Mutants of an antibody Fv against CowN

The target was the N(2)-fixation sustaining protein CowN from Chromatiaceae: MSQAAVKIDRYITFEGIECDEQARRVLDCIRDCIEAPEASSWSAYFERKLDEITRMGQDELFVVGSQVNYIRALFEHHGHREGLDLLDRIEDECC

The starting binder was an antibody Fv: VH: QVQLVQSGAEVKKPGASVKVSCKAFGYTFGSFLIHWVRQAPGQGLEWVGWITPKRGTTNYAQKFQGRVTMTRDTSISTAYMELSRLRSDDTAVYYCARPSDDNIGLAIWGQGTMVTVSS VL: DIQMTQSPSSVSASVGDRVTIACRASESIDDLLNWYQQRPGKAPQLLIYAASSLQSGVPSRFSGSGSGTDFTLTINSLQPEDFATYYCQQFRGDHLTFGGGTKLEIK

Structure prediction before any mutation:
């Protein structure tokens, strides 16, 4: 048999690659909210969290999926409709 | 380590103002909101408002609009709450508090400042 | 503002008992609810965040559950140091609100 064993992980599948890309887009929307002039309790929290993700090399999809309700509250506070739509998609399709 | 230390007890007459301080230790002062919460004797907890130490932006409970002013001095890592036109039902312990590192629950509290308003 | 209603206002129980405290929000707050313990003469301490997540250093006999509008705090195997007042608190809205508190008295 000439077929090698295929190591399967999330990054090989099309759906896994799309979910990681959508998580990155959600993080970009979070950055938009942090940079807005209006402050919230969530924007201060997420400013620290984004720094931690970068510094510690954390899995972006895992971080987004574990904090969906905090992220929703941030996006609702700032009226970030694109972020809310992306978050709903990730929650339905990737978590 | 990480702590919030508040100014001492105050006794005031009705109509006066009080300014309570909250000094932060052991963390980056600008990275966390400072909340103010009060508790009248024998009563529950009541949120007064918060301030963003980095920007100085405030959010006050509707009950305190027009009477409370929250400020900070970032050079000494200190937040302030000033309450004006005091009345006897403002008698309470006033706490400052900061969120947790990994959630927005209020994990770090000052020791409280008793403010007594009496004739 | 979102109103938080706690029940009961007080409860008496014995060491080793299981105690359940309820908290109801006037509108859905998802899981954006905290629980605090306040011992007499002390500042409150965070017990539970996000409805069910245990704050670091809190004993495992404490647990929280619920989402939406109805939430519970449960203490399994009550200890003498659990004599305190317990508060729920929502943070869905920009204005935080606390429940009225539940005083737990140990028989």
């Amino acid at each position: 048999m000439s077929q090698a064993a295929v190591k399967i992980d999330r990054y090989i599948t099309f759906e896994g690659i799309e979910c990681d890309e959508q998580a990155r887009r959600v993080l970009d929307c979070i950055r938009d909210c942090i940079e807005a002039p209006e402050a919230s309790s969530w924007s201060a929290y997420f400013e620290r969290k984004l720094d931690e993700i970068t510094r510690m090399g954390q899995d972006e999809l895992f971080v987004v999926g574990s904090q969906v309700n905090y992220i929703r509250a941030l996006f609702e506070h700032h009226g970030h409709r694109e972020g809310l739509d992306l978050l709903d998609r990730i929650e339905d399709e990737c978590c | 380590q990480v702590q919030l230390v508040q100014s001492g007890a105050e006794v005031k007459k009705p109509g006066a103002s009080v300014k309570v301080s909250c000094k932060a230790f052991g963390y980056t002062f600008g990275s966390f909101l400072i909340h103010w919460v009060r508790q009248a004797p024998g009563q529950g907890l009541e949120w007064v408002g918060w301030i963003t130490p980095k920007r100085g932006t405030t959010n006050y409970a509707q009950k305190f609009q027009g009477r409370v002013t929250m400020t900070r001095d970032t050079s000494i890592s200190t937040a302030y709450m000033e309450l004006s036109r005091l009345r006897s039902d403002d008698t309470a312990v006033y706490y400052c508090a900061r969120p947790s590192d990994d959630n927005i629950g209020l994990a770090i509290w000052g020791q409280g400042t008793m403010v007594t308003v009496s004739s | 503002d979102i109103q938080m209603t706690q029940s009961p206002s007080s409860v008496s129980a014995s060491v080793g008992d299981r105690v359940t405290i309820a908290c109801r929000a006037s509108e859905s707050i998802d899981d954006l609810l905290n629980w605090y313990q306040q011992r007499p003469g002390k500042a409150p301490q965070l017990l539970i965040y996000a409805a069910s997540s245990l704050q670091s250093g809190v004993p495992s006999r404490f647990s929280g559950s619920g989402s939406g509008t109805d939430f519970t705090l449960t203490i399994n195997s009550l200890q003498p140091e659990d004599f305190a007042t317990y508060y729920c608190q929502q943070f869905r809205g920009d204005h935080l609100t606390f429940g009225g508190g539940t005083k737990l008295e140990i028989k």

Structures and changes in binding all came from computation, and none was measured at the bench. Binder residues are marked HC (heavy chain) or LC (light chain), and numbering is sequential along each chain rather than by an antibody scheme.

The site was largely helical. In the starting model, HC CDR2 lay along a CowN loop running from A36 to S41 and reached across to E47, while HC CDR1 sat against CowN R48. HC CDR3 and the light chain shared an aromatic patch formed by CowN W42, Y45 and Y70. Beyond it, the light chain met a polar rim of CowN N69, E76 and H77. Each mutant was built from and compared with the reference, the best design up to that point.

1. Against the starting reference, HC F32Y with HC S100D likely won on predicted binding. The tyrosine lay against CowN R48 as the phenylalanine had. HC S100 had only grazed that arginine, whereas the aspartate hydrogen-bonded to it through its backbone, and HC D102 gained a salt bridge to CowN K49. Extra negative charge plausibly suited this basic stretch, although neither change was tested alone. Both were carried forward.

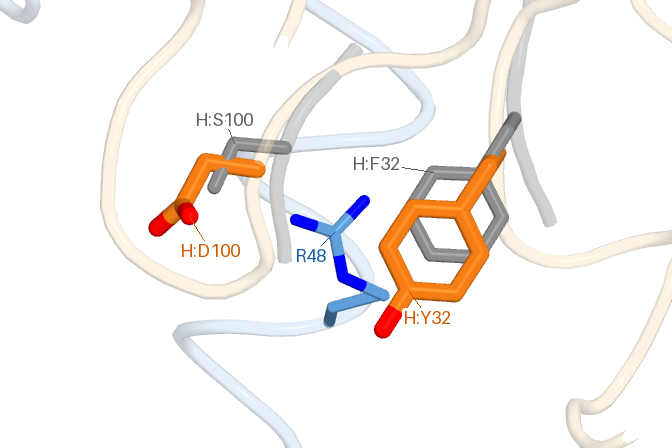
HC F32Y and HC S100D are shown beside CowN R48, with old side chains in gray, new ones in orange and the target in blue. In every panel, a dashed line is a polar contact in that particular model; the text goes by what most predictions agree on, which may be fewer bonds.

2. As long as HC L33F, HC T57Y and LC L32Y were included, the binder was predicted to underperform the reference by a wide margin. HC L33 had rested on CowN S41, HC T57 on CowN A39, and LC L32 on CowN W42, N69 and Y70. The mutant could not be placed reliably, so its contacts were unknown. Each change put a ring where a smaller side chain already met the target, making crowding a reasonable guess. The reference stood.

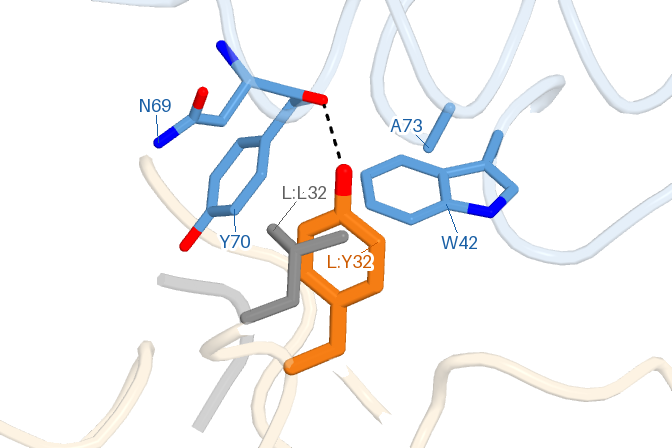
LC L32Y is shown with CowN W42, N69, Y70 and A73.

3. The mutant carrying HC Y32N and LC D31E probably bound far less strongly, by the prediction. No dependable arrangement of the complex emerged. Asparagine removed the ring that had lain against CowN R48, and glutamate lengthened a side chain that had hydrogen-bonded to CowN N69. Either the lost surface or the altered reach could have been responsible, and neither change was kept.

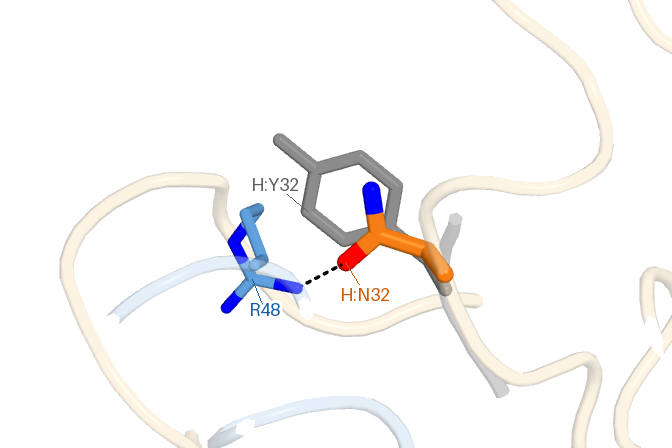
HC Y32N is shown next to CowN R48.

4. What HC W50T and LC L32W did, basically, was reduce predicted binding sharply. HC W50 had covered CowN S40 and S41, which a threonine could hardly match, while the new light-chain tryptophan had to fit where leucine met CowN W42, N69 and Y70. The modelled complex was too uncertain to inspect. Together with mutant 2, this hinted that LC position 32 had little room for a ring, though other changes were present both times. The pair was dropped.

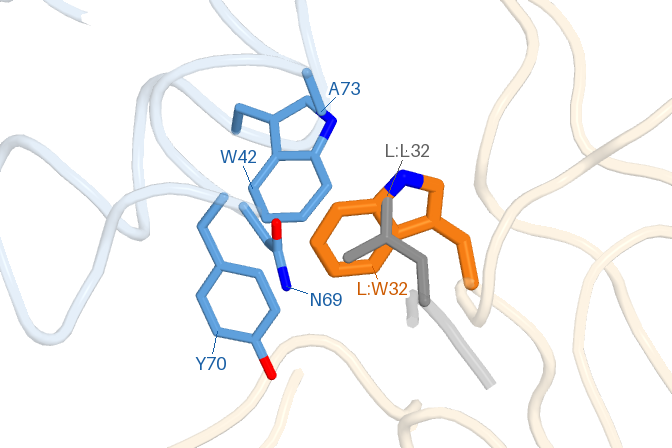
LC L32W is shown among CowN W42, N69, Y70 and A73.

5. When the binder took on HC R55M, LC D31Y and LC R92K, its predicted engagement with CowN was roughly preserved. The methionine gave up the arginine's hydrogen bond to the backbone of CowN P37, and the tyrosine let go of CowN N69. The lysine only brushed CowN E76, where there had been a salt bridge. The contacts did not explain the tie, but it suggested that these polar interactions contributed little net binding in the model. The reference was unchanged.

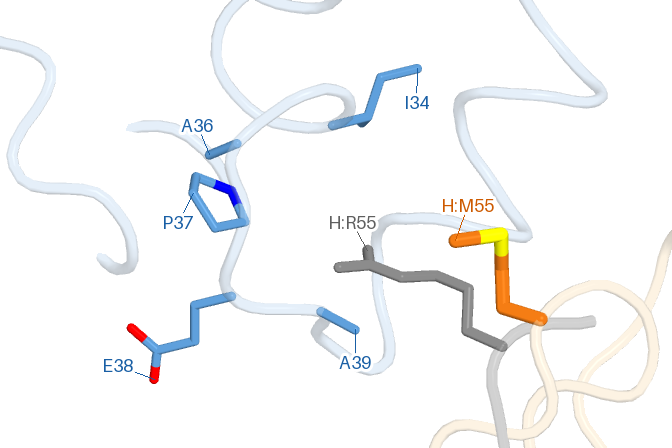
HC R55M is shown with CowN I34 and residues A36 to A39.

6. Per the model, HC D100T, HC D101G and LC D31E probably lowered affinity a great deal. HC D100 had bonded to CowN R48, and HC D101 to CowN R48 and K49, but the mutant had no trustworthy placement for comparison. Those bonds used the binder's backbone, so any harm may have come from a looser loop or from losing negative charge near basic residues. LC D31E, shared with mutant 3, was also a suspect. None was retained.

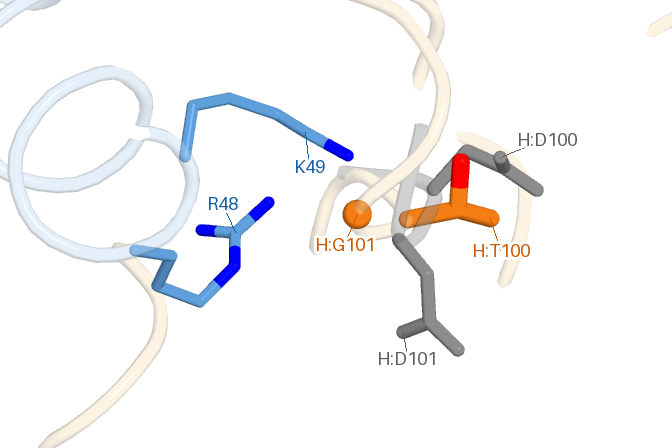
HC D100T and HC D101G are shown near CowN R48 and K49, with the mutant laid onto the reference's pose.

7. Against the reference, HC P99D with HC I104P likely won on computed binding. HC P99 had made no lasting contact, and the aspartate formed a salt bridge with CowN R48. The proline at HC 104 stayed on CowN W42 and Y70 but lost the contact with Y45 and, having no amide hydrogen, could not donate a backbone hydrogen bond; the one to Y70 disappeared. HC D102 also lost its bond to CowN Y45, HC N103 its packing on CowN Y70, and LC D31 its packing on CowN N69. The new charge pair, perhaps helped by a reshaped loop, seemed to outweigh all this. The mutant became the reference.

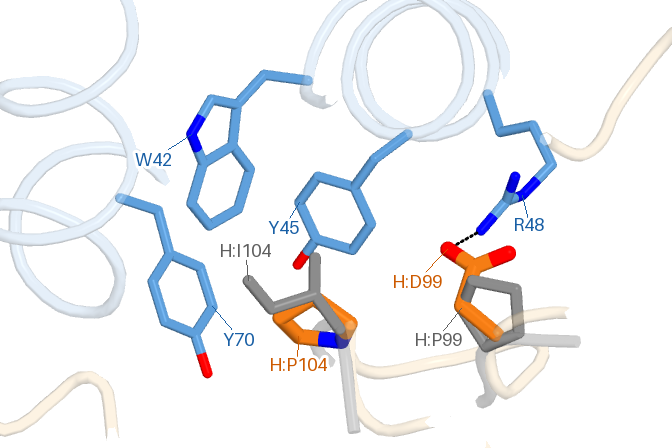
HC P99D and HC I104P are shown with CowN W42, Y45, R48 and Y70.

8. With HC N103I and LC R92E included, the binder was expected to underperform the reference. HC position 103 only skimmed CowN Y45 with either side chain. The light-chain change, however, replaced a salt bridge to CowN E76 with a carboxylate close to that same acid. The bridge from HC D99 to CowN R48 also went, although HC P104 gained contact with CowN Y45. Poorer electrostatics seemed the likeliest cause, and the mutant was set aside.

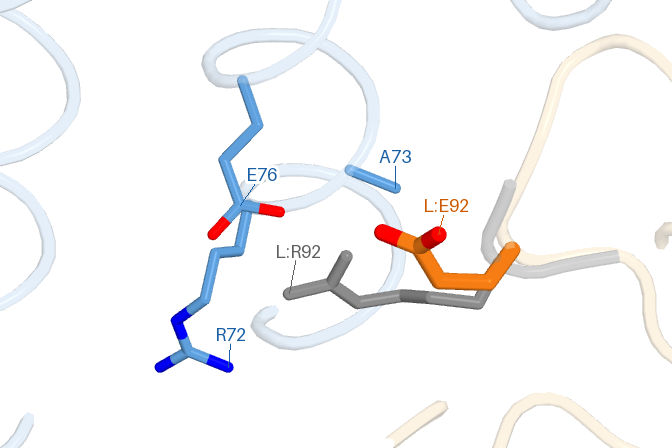
LC R92E is shown beside CowN R72, A73 and E76.

9. The HC W50Q and HC D99Q mutant probably bound much less strongly in the model. The tryptophan had spanned CowN A39, S40 and S41, whereas glutamine reached only S41. At HC 99, the neutral amide lost the salt bridge and barely met CowN Y45 and R48. HC P104 again picked up CowN Y45, evidently to little avail. Losing the broad ring and losing the charge could each have mattered, and the reference stayed.

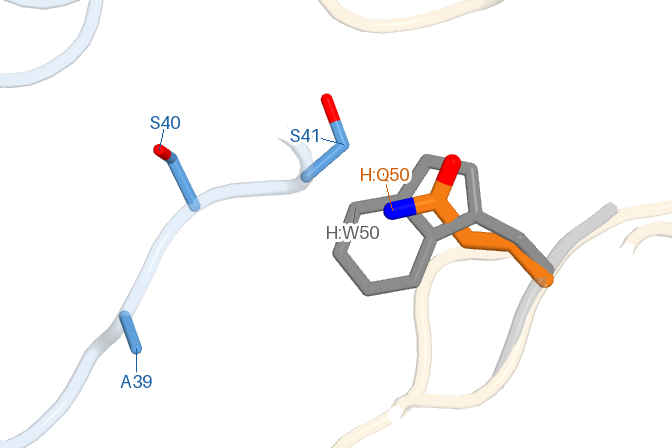
HC W50Q is shown against CowN A39, S40 and S41.

10. What HC S31D, HC Y32Q and HC R55I did, in essence, was reduce modelled binding. HC D31 kept the backbone hydrogen bond to CowN R48 but lost the serine's close fit, while HC Q32 still lay against that arginine. The isoleucine could not replace the bonds to the backbone of CowN A36 and P37, and HC P104 gained CowN Y45. Since losing HC R55 had been tolerated in mutant 5, the changes around CowN R48 may have been the costlier ones. All three were discarded.

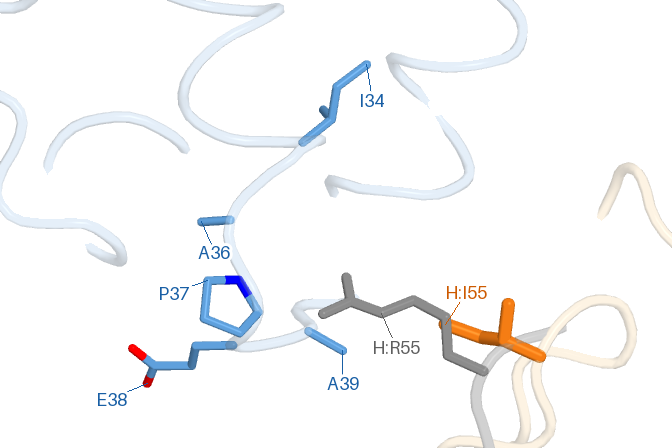
HC R55I is shown with CowN I34 and residues A36 to A39.

11. Once the binder took on HC T57I, LC L32I and LC G93I, its engagement with CowN was predicted to be enhanced. HC I57 sat on CowN A39 as threonine had, offering the methyl group a more hydrophobic partner. LC I32 kept CowN N69 and Y70 and added W42, while LC I93, like the glycine, made no consistent contact. Elsewhere, HC P104 settled onto CowN Y45, LC D31 packed against CowN N69, and LC F91 exchanged CowN Y70 for S41. A snugger fit overall seemed plausible, and all three changes entered the new reference.

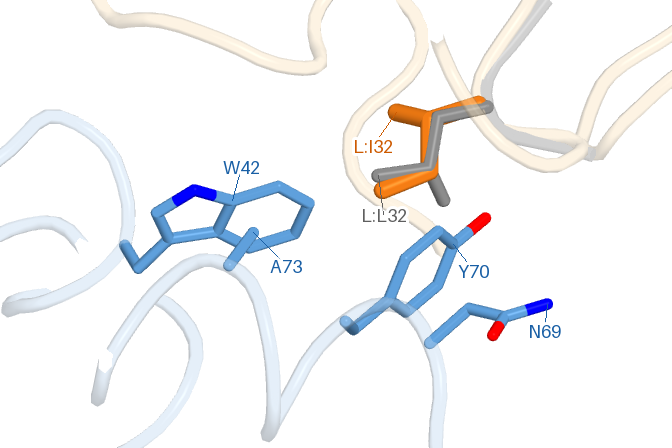
LC L32I is shown with CowN W42, N69, Y70 and A73.

12. Per the model, LC I32L with LC R92K probably left affinity about where it was. Restoring leucine lost the contact with CowN W42, and the shifts just seen at HC P104, LC D31 and LC F91 were reversed. Lysine kept the salt bridge to CowN E76 but not the arginine's contact with CowN A73. The tie suggested that the previous gain owed more to HC T57I or LC G93I than to those extra contacts, though the lysine clouded the comparison. The reference was retained.

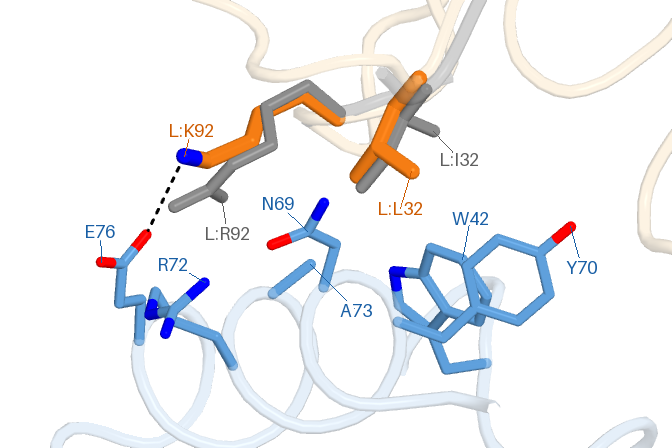
LC I32L and LC R92K are shown with CowN W42, N69, Y70, R72, A73 and E76.

13. Against the reference, HC L33A with HC P53A likely lost heavily on predicted binding. The leucine had fitted against CowN S41 and A44, and alanine scarcely reached A44. HC position 53 made no stable contact either way, but its proline may have shaped CDR2: HC W50 lost CowN A39, and HC R55 lost its bond to CowN A36. HC S31 also lost its bond to CowN R48. New contacts from HC T52, D101 and N103 to CowN A44, R48 and Y45, respectively, did not compensate, and the pair was rejected.

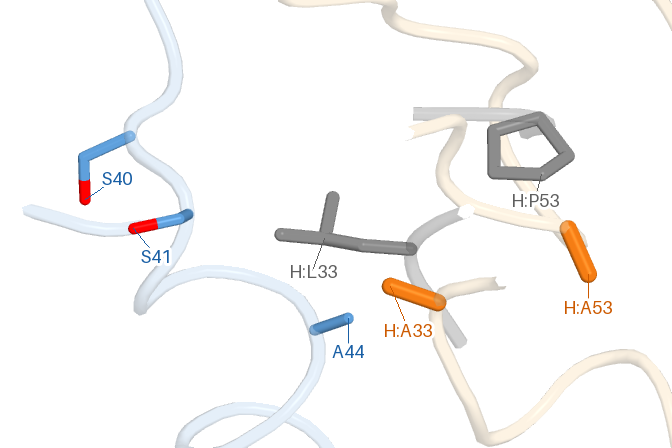
HC L33A and HC P53A are shown with CowN S40, S41 and A44.

14. As long as HC L33G and HC I57T were present, the binder was predicted to underperform the reference. Glycine left CowN S41 and hardly met A44, while threonine stayed on CowN A39. HC R55 lost its bonds to the CowN loop, and LC D30 came near the like-charged CowN E76. In return, HC D101 gained backbone bonds to CowN R48 and K49, and HC D102 no longer sat close to CowN E52. This again pointed to a need for bulk at HC 33. The loss was milder than with alanine, hinting that HC P53A had added to the damage in mutant 13. Neither change was adopted.

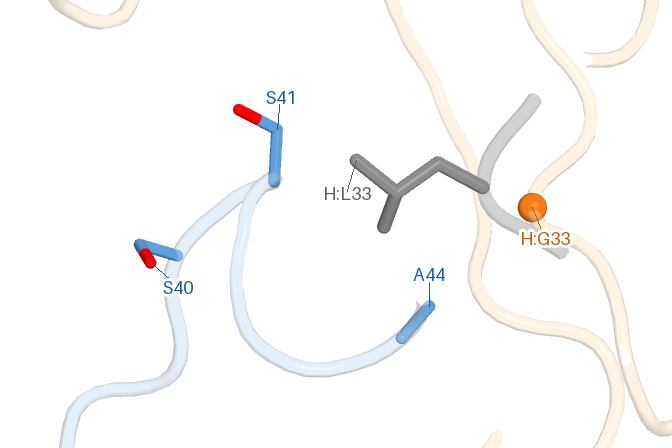
HC L33G is shown next to CowN S40, S41 and A44.

15. The LC D30R and LC F91D mutant probably bound far less strongly, as computed. LC D30 had rested on CowN N69; the arginine instead bridged to CowN E76 but also lay against the positively charged CowN R72. LC F91 had covered CowN S41 and W42, and aspartate made only glancing contact with W42. HC P104 lost CowN Y45, and LC R92 lost CowN A73. Replacing a ring with a charge beside the aromatic patch was plausibly the larger cost, though it was not tested separately. The reference held.

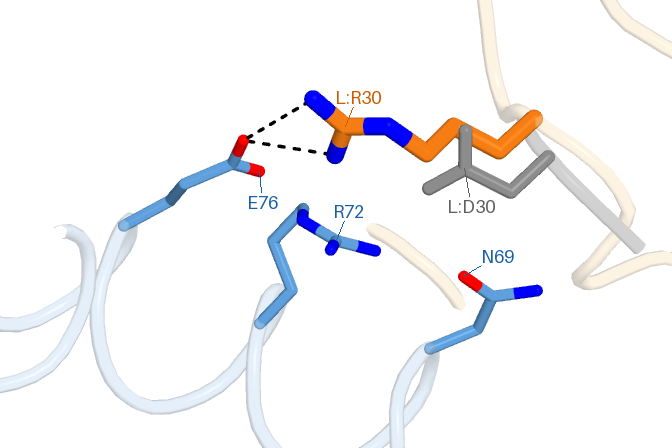
LC D30R is shown with CowN N69, R72 and E76.

The best design overall was mutant 11, which carried HC F32Y, T57I, P99D, S100D and I104P together with LC L32I and G93I. Its interface was modelled with confidence, and its predicted binding was far better than that of the starting Fv.

Its sequence was: VH: QVQLVQSGAEVKKPGASVKVSCKAFGYTFGSYLIHWVRQAPGQGLEWVGWITPKRGITNYAQKFQGRVTMTRDTSISTAYMELSRLRSDDTAVYYCARDDDDNPGLAIWGQGTMVTVSS VL: DIQMTQSPSSVSASVGDRVTIACRASESIDDILNWYQQRPGKAPQLLIYAASSLQSGVPSRFSGSGSGTDFTLTINSLQPEDFATYYCQQFRIDHLTFGGGTKLEIK

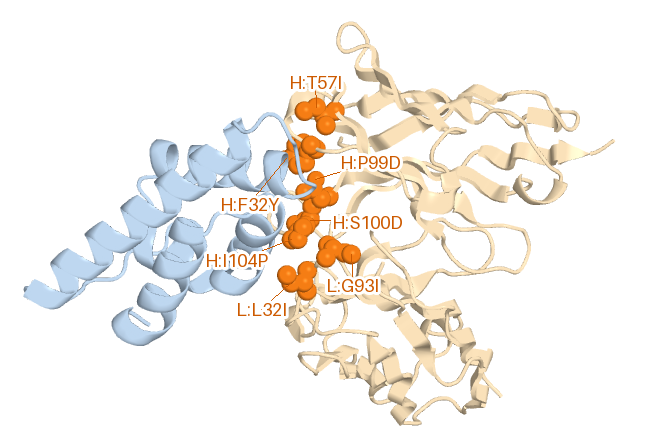
The whole final complex is shown with CowN in pale blue, the binder in pale orange and the side chains that differ from the start as orange spheres.

Because the changes always came in groups, the preferences at single positions remain inferences. Around CowN R48 and K49, the predictions favored an acidic HC CDR3, with HC D99 and D102 forming salt bridges, HC D100 bonding through its backbone, and HC S31 and the ring of HC Y32 lying against the arginine. On the aromatic patch of CowN W42, Y45 and Y70, they favored nonpolar partners: HC P104, LC F91, and isoleucine or leucine at LC 32. Along CowN A39 to A44, they favored the broad ring of HC W50 and aliphatic bulk at HC 33 and HC 57, perhaps supported by HC P53.

At the rim, either arginine or lysine at LC 92 suited CowN E76, and the hydrogen bonds of HC R55 and LC D31 looked dispensable in one combination. HC K54 paired with CowN E47 and LC D94 with CowN S41 and H77, but neither was varied. The predictions argued against combinations that removed the HC CDR3 acids, shrank HC 33 or HC 50, took the ring from HC 32 or LC 91, put a ring at LC 32 or glutamate at LC 31, or placed an acid opposite CowN E76.